# Designing a minibinder for a bacterial DUF433 domain-containing protein

Target sequence: MLGFDRITFDPRIMAGQACIRGMRVPVSLILNLVANGKTVAEIIEDYPYLEPEDIQQSLMYAAWLAREQVYPIVGEKAG

Starting binder, 90 residues: SKLKFIISIVIALAGLNAENPKFRELYEEAKKLANSNLSDREKMDKALEILKKLLKVAKKEKDISESWKEMYIEVAEILIEEVEKLKAAQ

A model of the two together, with the target as the first chain:
Amino acid sequence: MLGFDRITFDPRIMAGQACIRGMRVPVSLILNLVANGKTVAEIIEDYPYLEPEDIQQSLMYAAWLAREQVYPIVGEKAG
Amino acid sequence: SKLKFIISIVIALAGLNAENPKFRELYEEAKKLANSNLSDREKMDKALEILKKLLKVAKKEKDISESWKEMYIEVAEILIEEVEKLKAAQ
Repeated sequence: MLGFDRITFDPRIMAGQACIRGMRVPVSLILNLVANGKTVAEIIEDYPYLEPEDIQQSLMYAAWLAREQVYPIVGEKAG
Repeated sequence: SKLKFIISIVIALAGLNAENPKFRELYEEAKKLANSNLSDREKMDKALEILKKLLKVAKKEKDISESWKEMYIEVAEILIEEVEKLKAAQ
């Protein structure tokens, strides 16, 4: 993705789902945590290897997905 | 659905700074919207209201960095456009 230097797509990591900086941390995990009411501070407390910009890029990536109107291969099962 | 996905992003966007009362209020509004029995059209109208308020609050907020402001502005503007497209397609 253009401008998303913290989001990686490696077929050996979670089947090529969008993940954070080559870690087995999918963008979908971050989106779920925030949607369930976790603040940035709480997320980093539980996942200290994450940085605030990882969370920023995850949100921007999700918005970009909504504009693309297709969600099937990025961090998600076909469906 | 696309509308459900958009609303989940709105919840996440507001929730990131829910320690701030203005963001917390919008977070609670977005959660109520997601769990509501409103029609899709009513949900689209309310989502636009929440997104426009988020955009305004983020632009005025002095205690967040420029990168956070850029994130809020970009995400909110994309989602506003997408909800307007959904309304036009009804």

The site is mostly helical, spanning target residues from L31 to V40 and from P52 to around R67. The binder meets it mainly with helices 1 and 4. All structures and outcomes here are computed predictions, and none has been verified by measurement.

Each variant is made from, and compared with, the working design, meaning the best design so far. Edited residues belong to the binder, and their contact partners to the target.

## Helices 1 and 4

Binder I11, in helix 1, rests on target A35. How does I11V rate as a change to binding?

Prediction: Neutral, most likely. Valine still reaches A35, suggesting that isoleucine's extra carbon adds little. I11 stays.

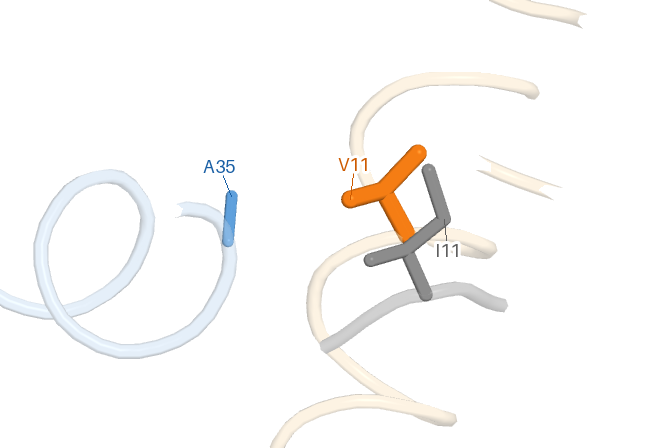
I11V beside target A35, with the old side chain gray, the new one orange and the target blue. Throughout, dashed lines are the polar contacts of just the one model drawn; the text goes by what most predictions agree on, which may be fewer bonds.

Binder L54, in helix 3, has no steady target contact, while M71, in helix 4, lies against Q56 and M60. Does L54I/M71L weaken or strengthen binding?

Prediction: Neither; it holds steady. L71 keeps both partners and adds L59, and binder E74 now meets M60. Leucine seems an adequate nonpolar substitute, but neither edit is kept.

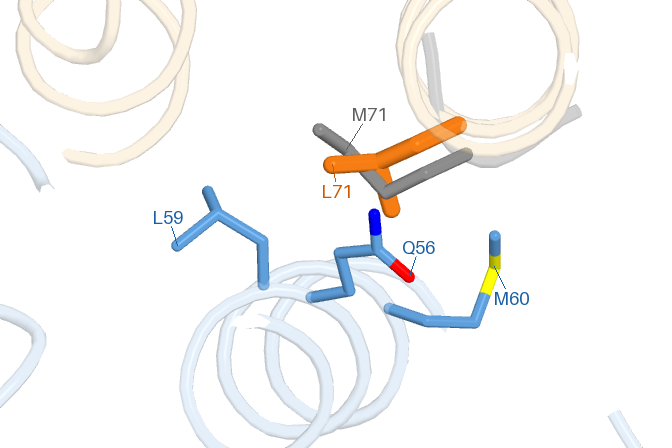
M71L with target Q56, L59 and M60.

Binder I78, in helix 4, touches A63 and R67. Is I78Y a gain, a loss or neutral for binding?

Prediction: A large loss. Tyrosine keeps A63 but trades R67 for W64, while binder M71 picks up L59. The rigid ring probably fits this space poorly. I78 stays.

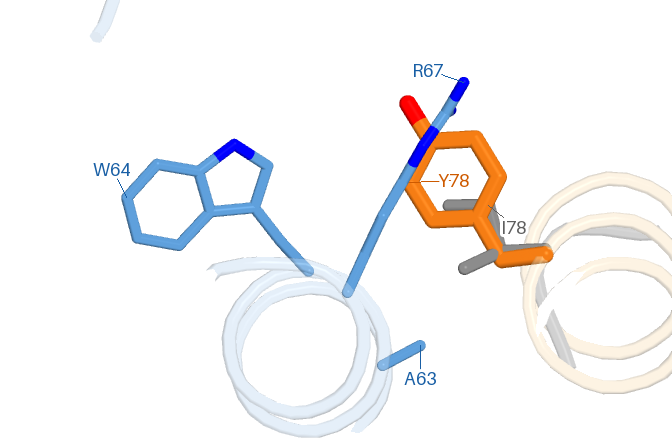
I78Y with target A63, W64 and R67.

Binder V75, in helix 4, sits against M60 and A63. Would V75L disrupt binding?

Prediction: Yes, severely. The model cannot place this variant with confidence, so there are no new contacts to interpret. Leucine may be too long for the gap between the helices. V75 stays.

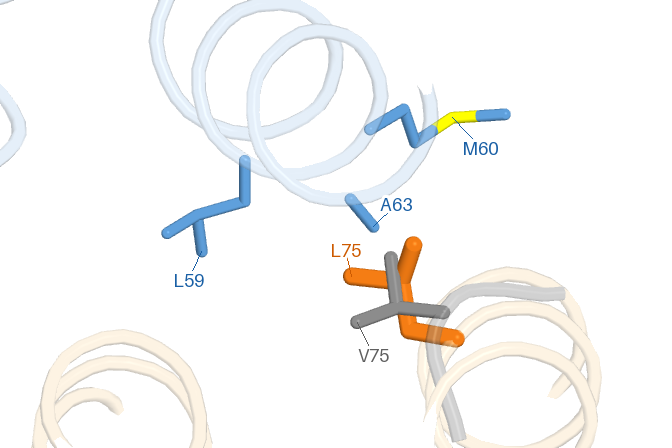
V75L with target L59, M60 and A63.

Binder L13, in helix 1, only grazes L59. Is L13F a stronger binder than the working design?

Prediction: No, weaker. Phenylalanine also just brushes L59, so the contacts do not explain the decline. L13 stays.

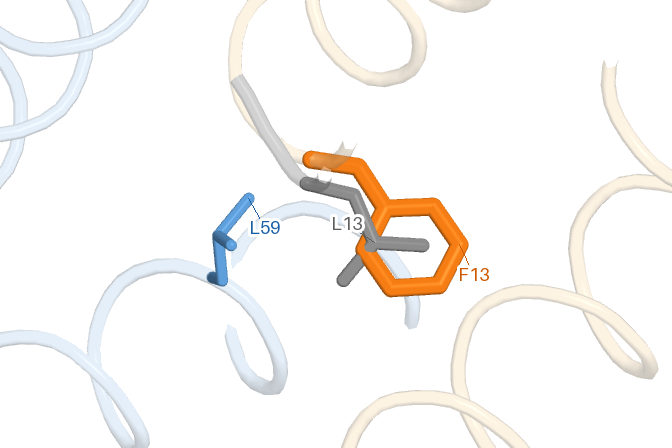
L13F beside target L59.

## The target surface from N32 to V40

Binder S8, in helix 1, makes only glancing contact with A35. Does S8H bind more tightly than the working design?

Prediction: Yes, more tightly. Histidine hydrogen-bonds to N32, probably because it reaches a polar partner too distant for serine. Binder Y27 gains contact with A35 and a hydrogen bond to its backbone, though it stops resting on G37, and binder W68 gains I55. S8H is carried forward.

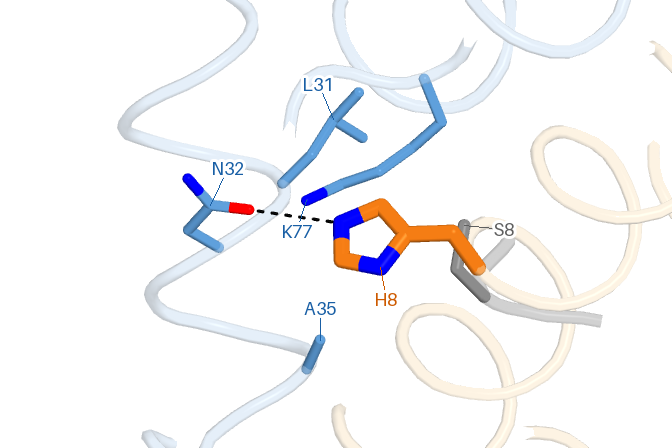
S8H with target L31, N32, A35 and K77.

Binder L16, in helix 1, nestles against V34 and L59. How does L16Y rate for binding?

Prediction: Very harmful, most likely. Tyrosine touches V40 instead. In binder helix 4, S67 loses its hydrogen bond to Q56 and L79 leaves A63, suggesting that the bulky, polar-tipped ring displaces more than its own helix. L16 stays.

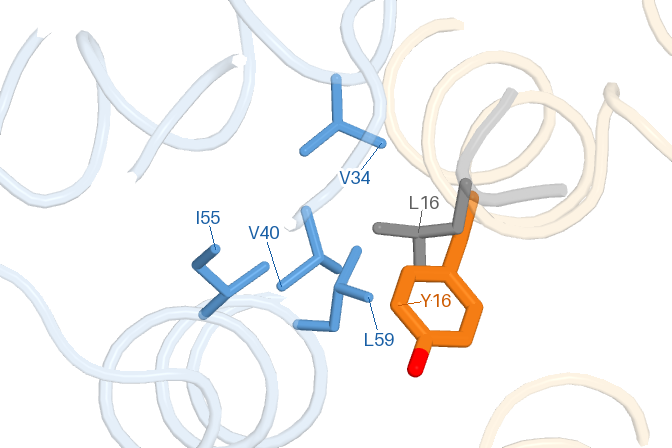
L16Y with target V34, V40, I55 and L59.

Binder A18, in the loop after helix 1, has no lasting target contact. Does A18L weaken or strengthen binding?

Prediction: It strengthens binding. Leucine reaches G37 in a target loop, and binder H8 settles against N32. The longer side chain may cover backbone that glycine leaves exposed. A18L joins the working design.

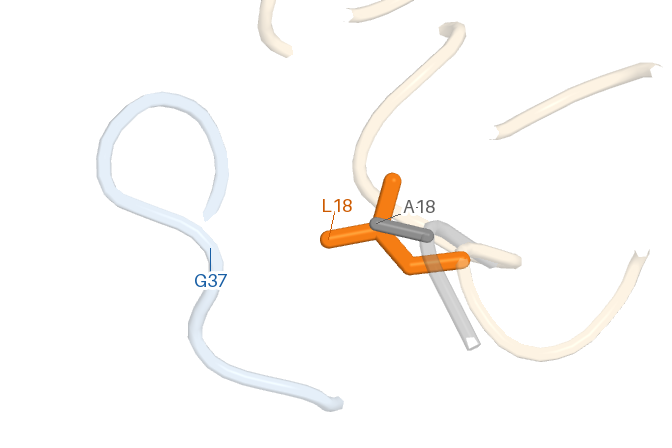
A18L beside target G37.

## The middle of the interface

Binder M71, in helix 4, now touches Q56, L59 and M60. Is M71L alone a gain, a loss or neutral for binding?

Prediction: Neutral. Leucine keeps the same partners. Binder K2, F5 and E74 gain target Y71, P72 and M60, respectively, while binder H8 eases off N32 and V75 leaves L59. Either nonpolar side chain seems to fill the space, and M71 stays.

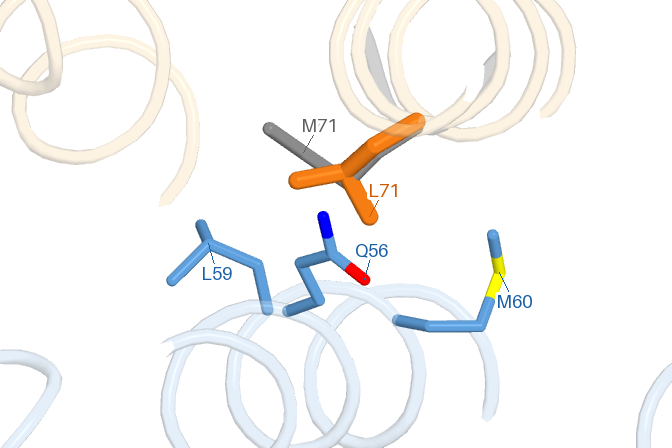
M71L with target Q56, L59 and M60.

Binder G15, in helix 1, skims V34 and K38, while I64, in a loop, has no steady partner. Would G15A/I64L disrupt binding?

Prediction: No, it enhances binding. A15 rests on V34, and L64 still lacks a steady partner. Binder L18 leaves G37, and Y27 loses both its nonpolar contact with A35 and its hydrogen bond to the G37 backbone. Alanine may fill a small gap and steady the helix, but neither edit is tested alone. Both are carried forward.

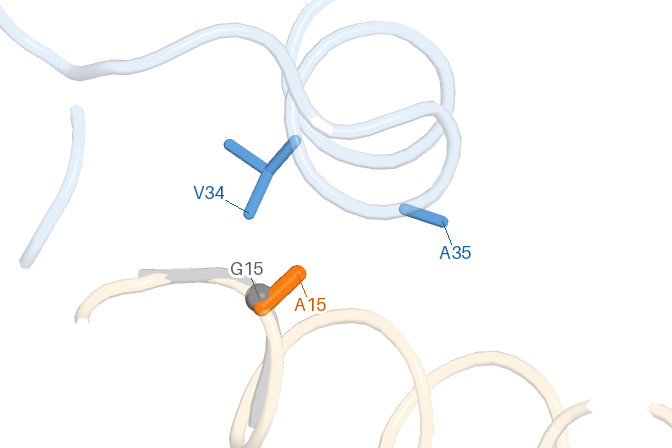
G15A with target V34 and A35.

Binder K56, in helix 3, makes no consistent target contact, while I78 lies against A63 and R67. Is K56S/I78M a stronger binder than the working design?

Prediction: No, about equivalent. Methionine keeps both partners and adds W64. Tyrosine also reaches W64, so the difference may be that a flexible chain can do so without giving up R67. Neither edit is kept.

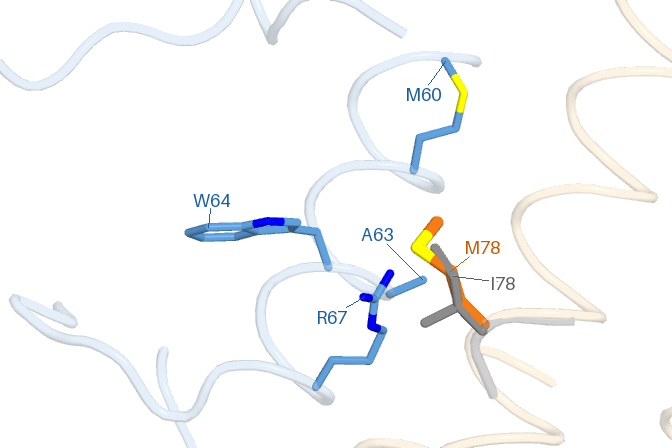
I78M with target M60, A63, W64 and R67.

Binder A12, in helix 1, fits against V34 and A35. Does A12Q bind more tightly than the working design?

Prediction: No, far less tightly. Glutamine keeps those partners, touches L31 and hydrogen-bonds to its backbone, and binder W68 gains P52. However, binder F5 leaves A62, I11 leaves A35, and Y27 loses its hydrogen bond to the A35 backbone. The larger side chain probably crowds a close fit, costing more than its new bond returns. A12 stays.

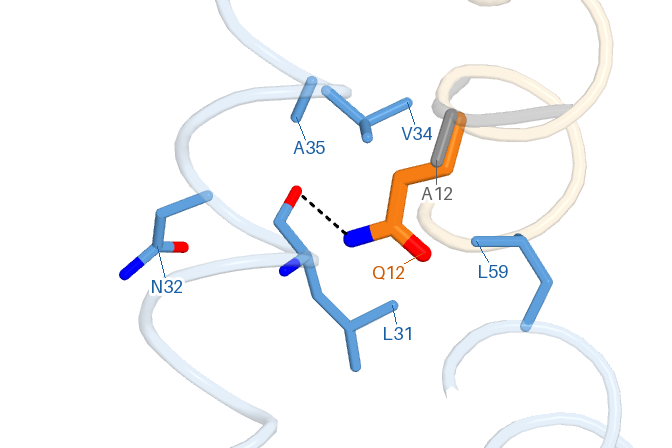
A12Q with target L31, N32, V34, A35 and L59.

## Along helix 4 and around target A35

Binder E77, in helix 4, has no regular partner on the target. How does E77S rate for binding?

Prediction: Neutral, most likely. Serine finds no partner either, which suggests that this charge matters little to the interface. E77 stays.

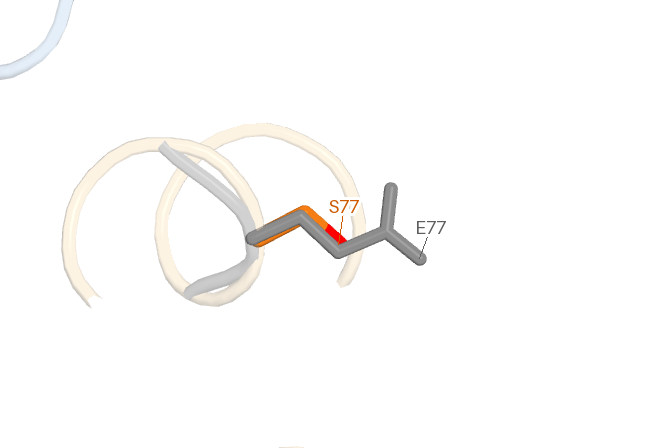
E77S, with no target residue near enough to be drawn.

Binder S1, at the chain's start, has no steady target contact, while W68, in helix 4, covers V40 and Q56. Does S1H/W68T weaken or strengthen binding?

Prediction: It weakens binding greatly. H1 gains no steady contact. T68 hydrogen-bonds to Q56, but binder S67 loses its own bond there and V75 leaves L59. Losing tryptophan's broad surface is a plausible cause, though the edits are not separated. Neither is kept.

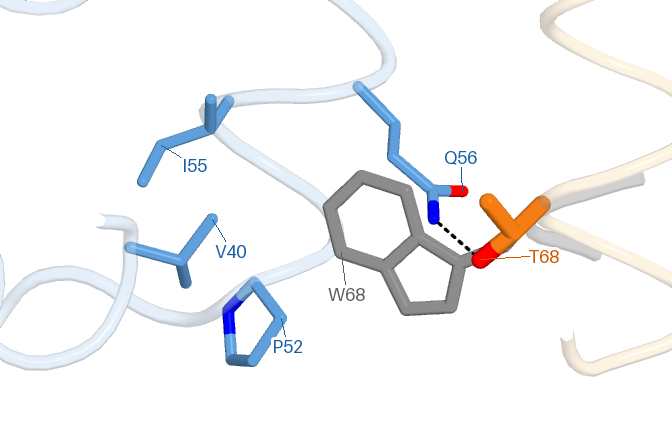
W68T with target V40, P52, I55 and Q56.

Binder E82, in helix 4, leans on R67. Is E82I a gain, a loss or neutral for binding?

Prediction: Neutral. Isoleucine touches A66, R67 and V70. Binder K2 gains Q69 but loses its hydrogen bond to the A66 backbone, so the changes may cancel. E82 stays.

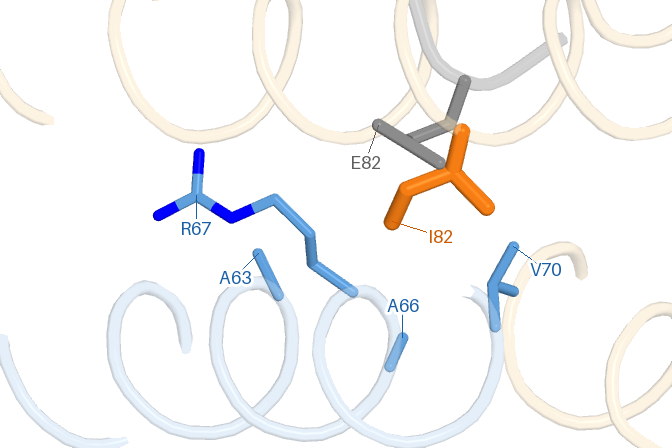
E82I with target A63, A66, R67 and V70.

Binder I11 touches A35, and Y27, in helix 2, hydrogen-bonds to that residue's backbone. Would I11A/Y27F disrupt binding?

Prediction: Yes, badly. A11 hardly reaches A35, and F27 touches it but lacks the hydroxyl needed for the hydrogen bond. Either loss, or both, could be responsible. Neither edit is kept.

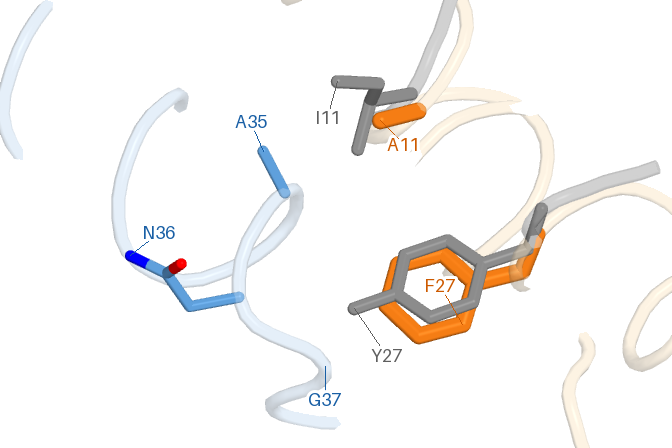
I11A/Y27F with target A35, N36 and G37.

## The whole interface

The best design carries S8H/G15A/A18L/I64L. It is predicted to be far better than the starting binder, and its interface is modelled with confidence.

Final sequence: SKLKFIIHIVIALAALNLENPKFRELYEEAKKLANSNLSDREKMDKALEILKKLLKVAKKEKDLSESWKEMYIEVAEILIEEVEKLKAAQ

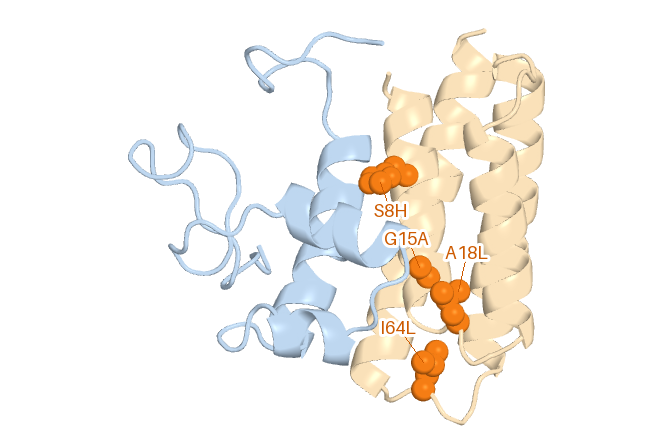
The final complex, with the target pale blue, the binder pale orange and the side chains that differ from the start as orange spheres.

The predictions favor two closely fitted, mostly nonpolar helices. On binder helix 1, F5 and I9 cover target A62, I11 meets A35, and L16 bridges V34 and L59. Alanine suits position 12 and appears to suit 15, although G15A is only tested together with I64L. Valine can serve at 11, and leucine is favored at loop position 18, even though its G37 contact does not persist.

On binder helix 4, the predictions favor keeping the broad W68 over target V40 and Q56, methionine or leucine at 71, a compact valine at 75, and isoleucine or methionine at 78, with L79 beside target A63. Positions 77 and 82 tolerate the edits tried.

Around this core, the favored polar side chains have specific target partners: H8 bonds to N32, S67 to Q56, Y27 to the A35 backbone and K2 to the A66 backbone.

The predictions argue against extra bulk at binder positions 12 and 75, aromatic rings at 13, 16 and 78, and the paired edits that shrink W68 or trim I11 and Y27. A new contact is worth seeking only if the surrounding fit survives it.